An aspartate on a loop, next to a strand surface rich in valine and aromatic side chains, is the most distinctive residue of this site. The target is a glyoxalase family protein from Sphingomonadaceae, possibly one domain of it, and the binder is an 88-residue helical minibinder. Every structure and outcome here is computed, and none is measured.

Target sequence: MKDKLTRGVHHVGLTVPDLDQARAFFCGVLGFDEVGGVPDYPSIFLSDGAILLTLWRAADPLSARAFDRRANIGLHHLSLAVADDAALDTAWEKVRAHPEVVVDAPPGPIRAGSATRHFLVFIPGGIRLEFATPFS

Starting binder: GLEEKFEEMLAYYKEYEKELSKKDQKKVKRLVKKYEKDPTPENQAEAMIAMPDALAKHYLKGGISDETFDQIMGTAYDFFFLYAQILQ

Computed backbone of the complex, before any changes:
Amino acid sequence: MKDKLTRGVHHVGLTVPDLDQARAFFCGVLGFDEVGGVPDYPSIFLSDGAILLTLWRAADPLSARAFDRRANIGLHHLSLAVADDAALDTAWEKVRAHPEVVVDAPPGPIRAGSATRHFLVFIPGGIRLEFATPFS
Amino acid sequence: GLEEKFEEMLAYYKEYEKELSKKDQKKVKRLVKKYEKDPTPENQAEAMIAMPDALAKHYLKGGISDETFDQIMGTAYDFFFLYAQILQ
């Protein structure tokens, strides 16, 4: 380890407007396991085996500031890794079938000439989520 | 591993137990005993949800400092990441 003080992301916490909606997406579409939570906050803790994702309902969802990657200091997007091109295509078919998902960028090279492929969506609740094959 | 994080959480819970509602105390007692009688990861996880949930309600009413509650949640995060590895 060459002078690095950190070793990756420990977990990611996201505030969402509707936990049932988010649970249905992450668990029902993406296959995350619900592993815990703080029911009276409320919050749920999800994992795909590689990361811990903690989801917290906004204190007042109706008055909460909506996600806006250009207007709000905070999250621009979250990128989840998929194993390979076949896994990306499978994720795409399942994700785009969800009626509340809004496609931002369909599957394609992350940059011109890159072997890394990705797609981007706004998930239910508005957060911008990327799926990407390994760095190249 | 799991047992170490369970014991850490139980220590936090016991520190505040008498300040918590009787309803929450009864629920936690039942779930801890369920785990003691049948020590599966699933029964352990039920207790590990109930203890920090009871503490969270107390925290939201001002009964636990932000610093202490952050430590409580850190223990929960460690437990549930380990638990997630078992579910794979």

That aspartate is the target's D40. Binder helix 3 meets it and neighboring P39, while helix 4 lies across target V35, V38 and F45. Each design is built on the running best and compared with it, and mutation positions always refer to the binder.

The first design changes D to K at position 53 and M to Y at position 73. Binder D53 rests on target P39 and D40, hydrogen bonding to the D40 backbone despite their like charges, and M73 lies against target V38 and F45. Predicted binding is far worse, with no reliable placement of the binder. Lysine looks attractive opposite an acid, but may be too long to keep the backbone bond. The tyrosine could equally be responsible.

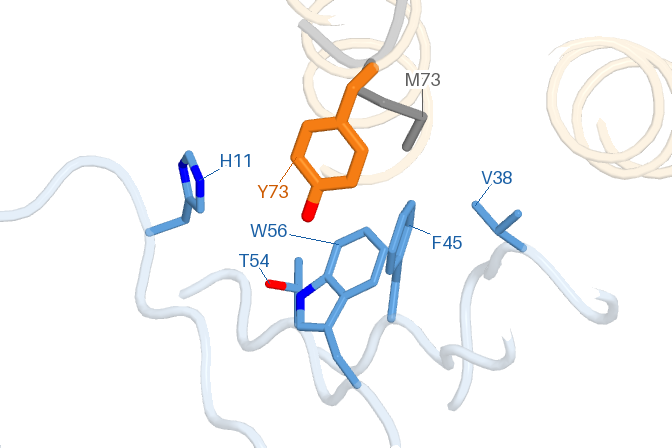
M to Y at position 73, laid onto the earlier pose near target H11, V38, F45, T54 and W56, with the old side chain gray, the new one orange and target residues blue. Here and below, any dashes link polar atoms that lie close in one sampled model; the text counts only contacts that most of the models share.

The second design makes D to M at position 53, beside target P39 and D40, and A to Y at position 84, where alanine touches target V35. The calculation strongly disfavors the pair and finds no convincing complex. Methionine cannot reproduce aspartate's hydrogen bonding, and tyrosine may not fit in an alanine's space.

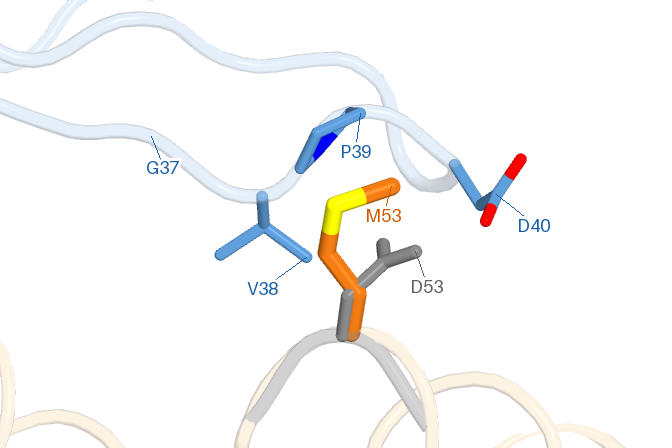
D to M at position 53, overlaid on the earlier pose with target G37, V38, P39 and D40.

Next come D to L at position 53, again at the D40 loop, and F to M at position 80, whose ring covers target V35, G36 and F45. The modelled interface deteriorates sharply and the pose becomes uncertain. Leucine is about aspartate's size, which suggests that shape without polarity is insufficient, although the lost ring may also contribute.

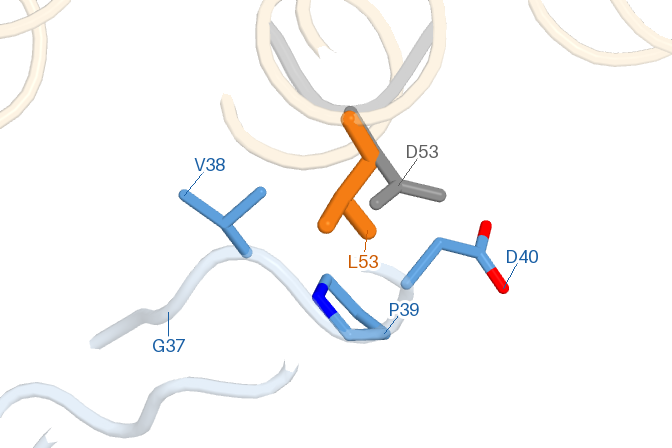
D to L at position 53, superposed on the earlier pose beside target G37, V38, P39 and D40.

Design four has A to L at position 56 and Y to R at position 77. Binder A56 only grazes target V38, whereas Y77 reaches target H11, F45, L52, T54 and W56. These mutations are predicted to impair binding, and no dependable pose emerges. A charged arginine probably suits this largely nonpolar patch poorly, though the leucine is not tested separately.

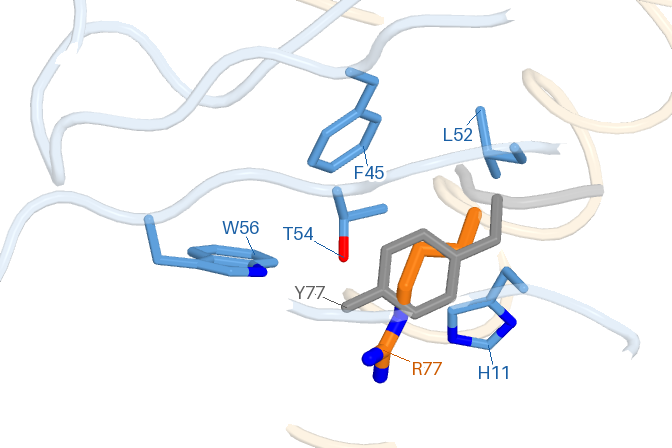
Y to R at position 77, with target H11, F45, L52, T54 and W56.

Design five combines A to N at position 45, which has no consistent target contact, with A to G at position 84, against target V35. The modelled interface improves, and this becomes the running best. Binder N45 hydrogen bonds to the backbone of target V35, while G84 just brushes target V35, S47 and G49. Binder F81 loses target L52, and Q85 loses its bond to the target's G49 backbone. The new hydrogen bond may outweigh those losses, or glycine may let the helix settle closer.

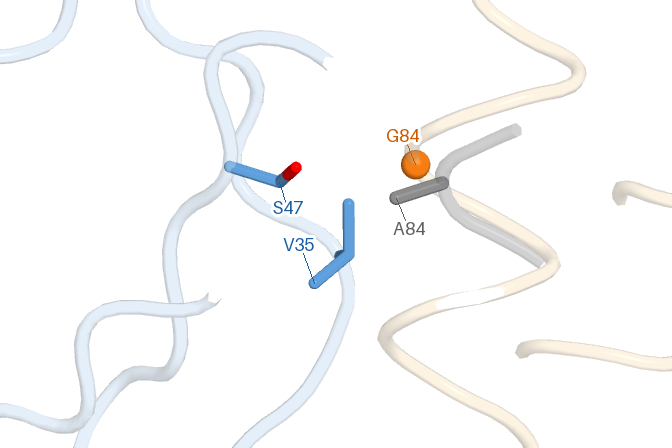
A to G at position 84, next to target V35 and S47.

Design six introduces F to P at position 81, which contacts target A50 and I51, and L to E at position 87, which contacts target D33. It is predicted to bind much worse and has no trustworthy pose. Proline probably disrupts the helix as well as removing a ring, and glutamate would bring negative charge up to D33.

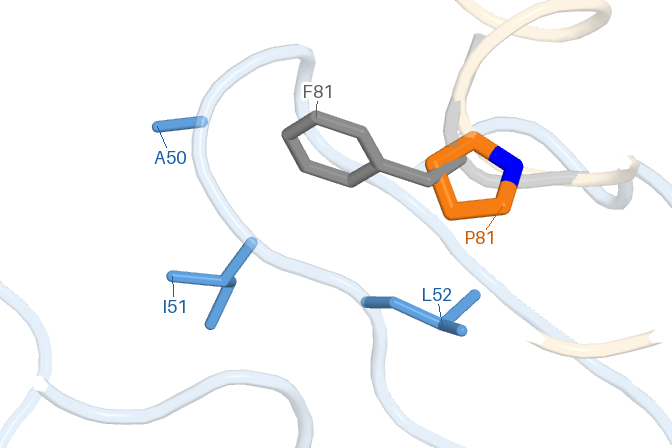
F to P at position 81, with target A50, I51 and L52.

Design seven tries Y to W at position 77 and F to Y at position 81. Here Y77 touches target H11, F45, L52 and T54, and F81 touches target A50 and I51. Predicted binding is essentially unchanged, so neither mutation is kept. Binder W77 contacts target H11, F45 and W56, but Y81 makes no stable contact. Binder Y59 and F69 pick up target Y41, and M73 moves from target F45 to W56. The gains and losses may simply cancel.

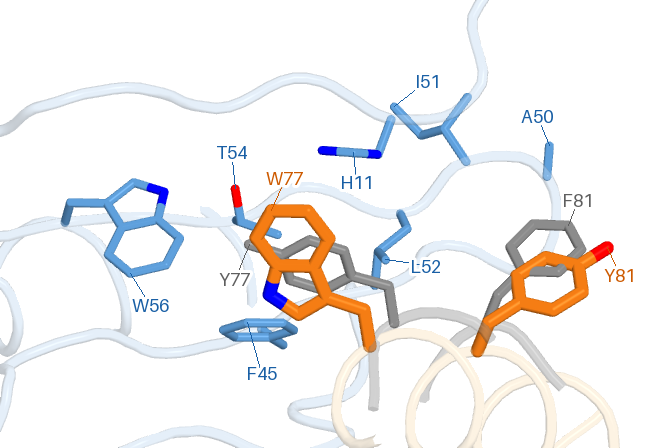
Y to W at position 77 and F to Y at position 81, among target H11, F45, A50, I51, L52, T54 and W56.

In design eight, M to N at position 73 replaces the side chain on target V38 and F45, and G to H at position 84 replaces the glycine skimming target V35, S47 and G49. The calculation disfavors this heavily and cannot place the binder with confidence. Asparagine is a poor match for a nonpolar surface, and histidine, like tyrosine earlier, may crowd position 84.

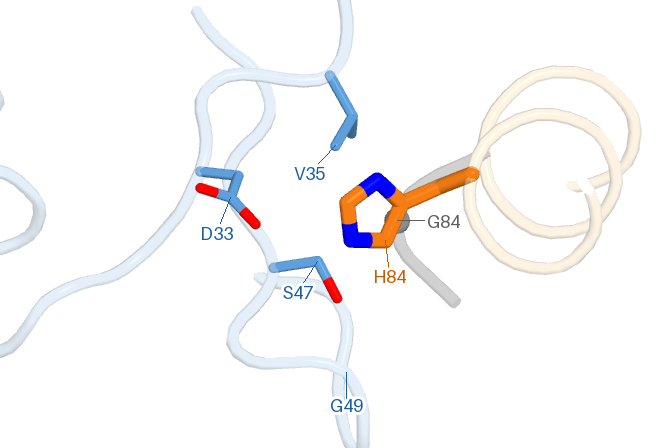
G to H at position 84, near target D33, V35, S47 and G49.

Design nine pairs A to M at position 56, in marginal contact with target V38, with Y to I at position 83, on target V35. The modelled interface is about as good as before, and the running best stands. Binder M56 reaches target V38 and W56, and I83 keeps V35. Binder Q88 gains target D48 while F81 loses target A50. Both positions seem to tolerate these nonpolar replacements, but the extra packing brings no net gain.

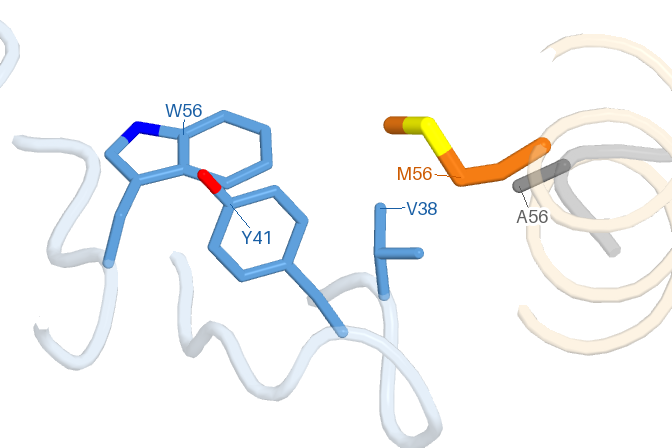
A to M at position 56, with target V38, Y41 and W56.

Design ten makes D to N at position 53, which touches target V38, P39 and D40, and M to F at position 73, which touches target V38 and F45. The pair is predicted to improve binding and is carried forward. Binder N53 keeps the bond to the D40 backbone and adds one to its side chain, while F73 rests on V38. An amide preserves aspartate's length and turns repulsion into hydrogen bonding, a plausible reason for the gain, though F73 may share the credit.

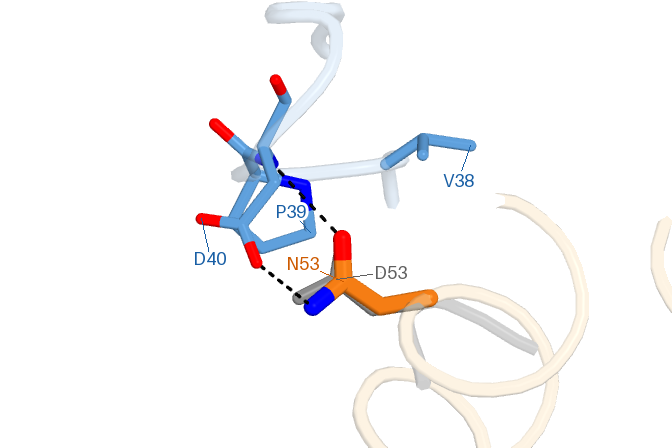
D to N at position 53, facing target V38, P39 and D40.

Design eleven changes F to V at position 73, on target V38, and Y to I at position 77, on target H11, F45 and L52. Predicted binding falls steeply. Binder V73 touches target W56 instead, I77 keeps the tyrosine's partners and adds target T54, and F81 trades target I51 for L52. The contacts alone do not explain the drop. Small beta-branched residues may fill the space less well and are less comfortable in a helix.

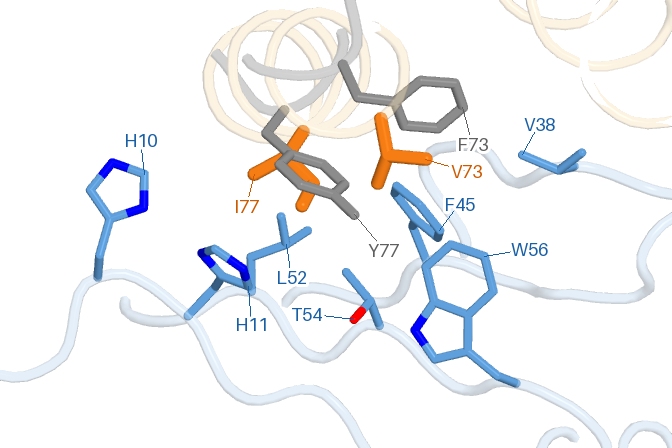
Y to I at position 77 and F to V at position 73, with target H10, H11, V38, F45, L52, T54 and W56.

Design twelve carries M to A at position 48 and P to L at position 52, neither of which regularly touches the target. The calculation shows no clear preference, and both are set aside. Binder A48 remains out of contact, but the new leucine lies on target V38 and F45. Binder A56 also gains target V38, and F73 gains target W56. Any benefit may be offset by losing the methionine.

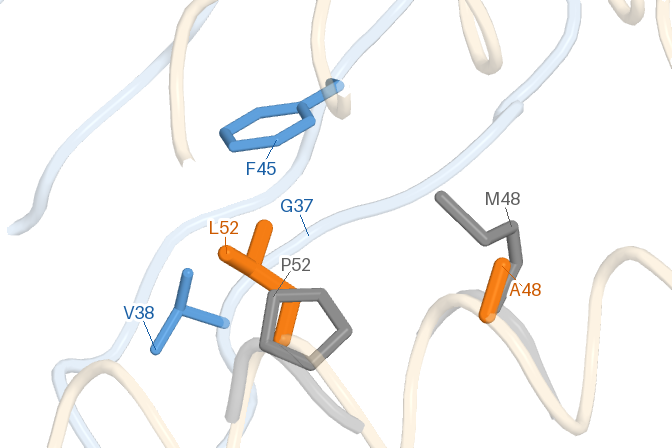
P to L at position 52 and M to A at position 48, near target G37, V38 and F45.

Design thirteen uses P to L at position 52 with L to E at position 60 and D to N at position 70. None of the old residues has a persistent target contact. This combination is favored by the calculation and becomes the running best. Binder L52 sits on target V38 and F73 gains target W56, while E60 and N70 stay clear of the target. Leucine may help both packing and helix regularity, but it gave no net gain in design twelve, so the other mutations may matter indirectly.

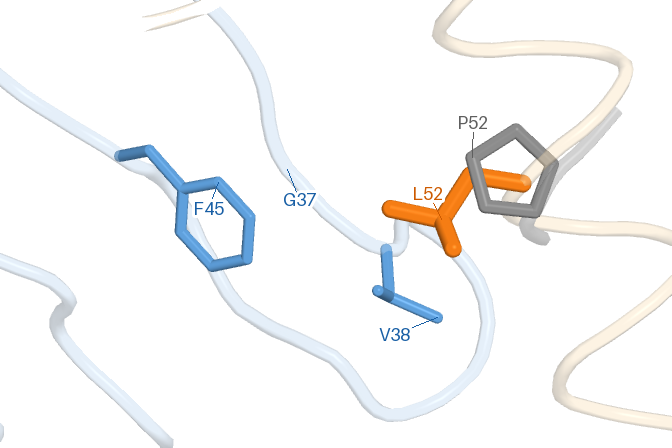
P to L at position 52, with target G37, V38 and F45.

Design fourteen has F to I at position 80, over target V35, G36 and F45, and Q to L at position 85, at the fringe of target G49. The modelled interface deteriorates greatly. Both new residues keep the same partners, although binder F81 loses target I51. Perhaps a flat ring covers the shallow surface at G36 better than a branched chain does, but the leucine's share is unknown.

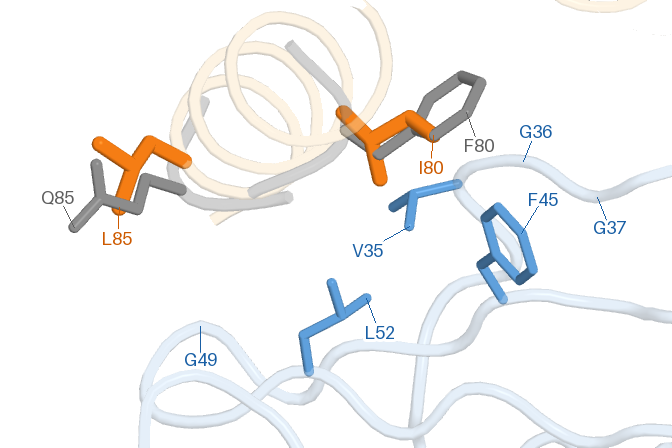
F to I at position 80 and Q to L at position 85, with target V35, G36, G37, F45, G49 and L52.

Design fifteen makes N to Q at position 53, hydrogen bonded to target D40, and F to M at position 73, which now spans target V38, F45 and W56. It is predicted to bind far worse. Binder Q53 retains the hydrogen bonds, but M73 touches only F45. Binder K57 loses its packing and salt bridge with D40, and binder D24 no longer lies near that acid. The longer amide may push the loop away, with thinner packing at 73 adding to the cost.

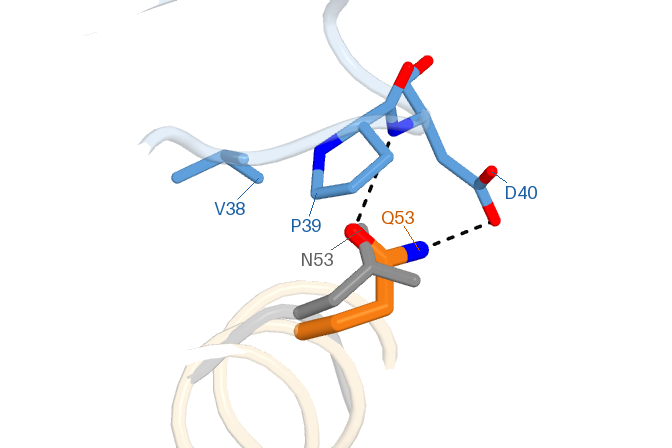
N to Q at position 53, opposite target V38, P39 and D40.

Design sixteen combines F to M at position 80, on target V35, G36 and F45, with L to I at position 87, on target D33. The calculation disfavors it. Both replacements keep their contacts, and binder L52 even gains target F45, so the contacts offer no explanation. A preference for a ring at 80 would fit all the substitutions tried there, although none is made alone.

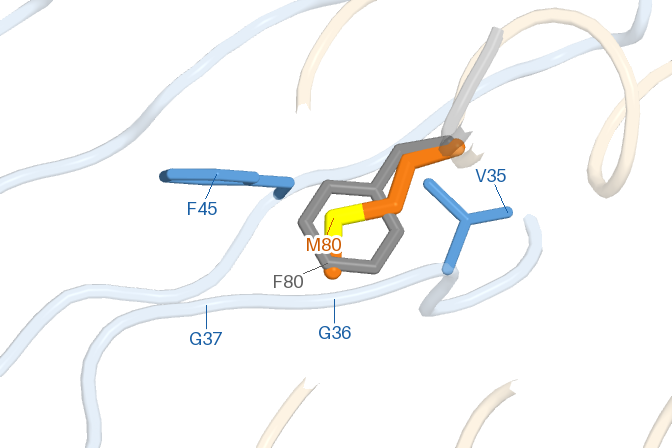
F to M at position 80, over target V35, G36, G37 and F45.

Design seventeen brings I to L at position 49, Q to E at position 85 and Q to M at position 88. Binder I49 lies on target G36 and P39, and Q85 lightly touches target G49. Binder Q88 rests on G49 and hydrogen bonds to target D33 and the D48 backbone. These mutations are predicted to impair binding severely, leaving no credible pose. Methionine gives up those bonds, glutamate adds charge near an acidic region, and leucine may fit differently from isoleucine.

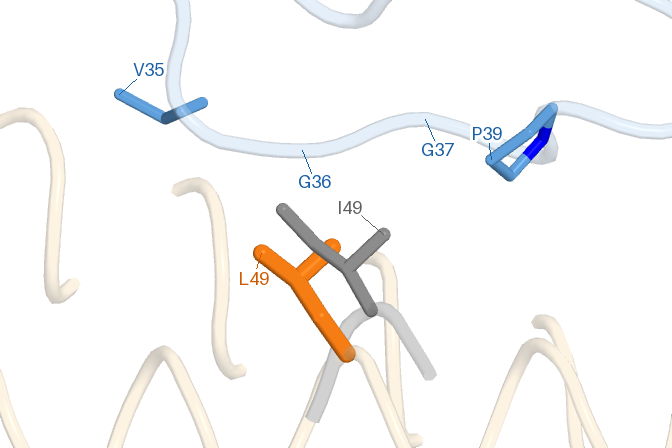
I to L at position 49, beside target V35, G36, G37 and P39.

The overall best is design thirteen, which has a confidently modelled interface and is predicted to bind far better than the start. It carries A to N at position 45, P to L at 52, D to N at 53, L to E at 60, D to N at 70, M to F at 73 and A to G at 84.

Final binder: GLEEKFEEMLAYYKEYEKELSKKDQKKVKRLVKKYEKDPTPENQNEAMIAMLNALAKHYEKGGISDETFNQIFGTAYDFFFLYGQILQ

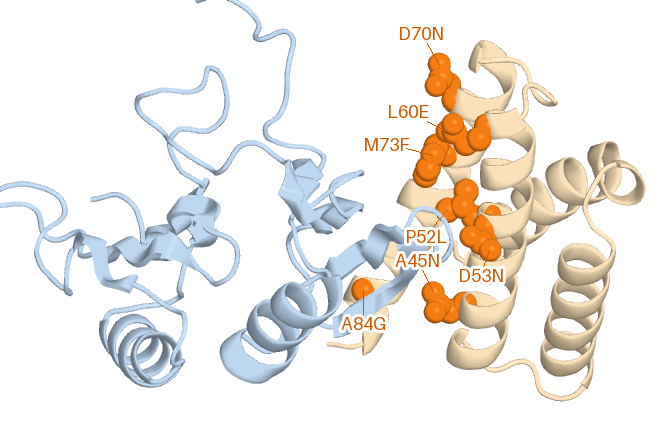
The whole final complex, with the target pale blue, the binder pale orange and side chains that differ from the start as orange spheres.

Since the mutations always come in groups, the preferences at single positions are inferences. At target D40, the predictions favor a short, neutral amide at binder position 53, with K57 supplying a salt bridge. Along the strand from target V35 to V38 and on to P39, they favor binder N45 for a backbone hydrogen bond and I49 and L52 for nonpolar packing.

Over the patch around target F45, the predictions favor aromatics at binder positions 73, 77 and 80, with phenylalanine at 73 and 80, and tyrosine or possibly tryptophan at 77. Binder F81 covers target I51, a nonpolar residue at 83 covers target V35, position 84 stays tiny, and L87 and Q88 meet target D33. The calculation disfavors designs with long or nonpolar residues at 53, charged or small side chains in place of the central rings, bulk at 84, proline within helix 4, or new acids near its end.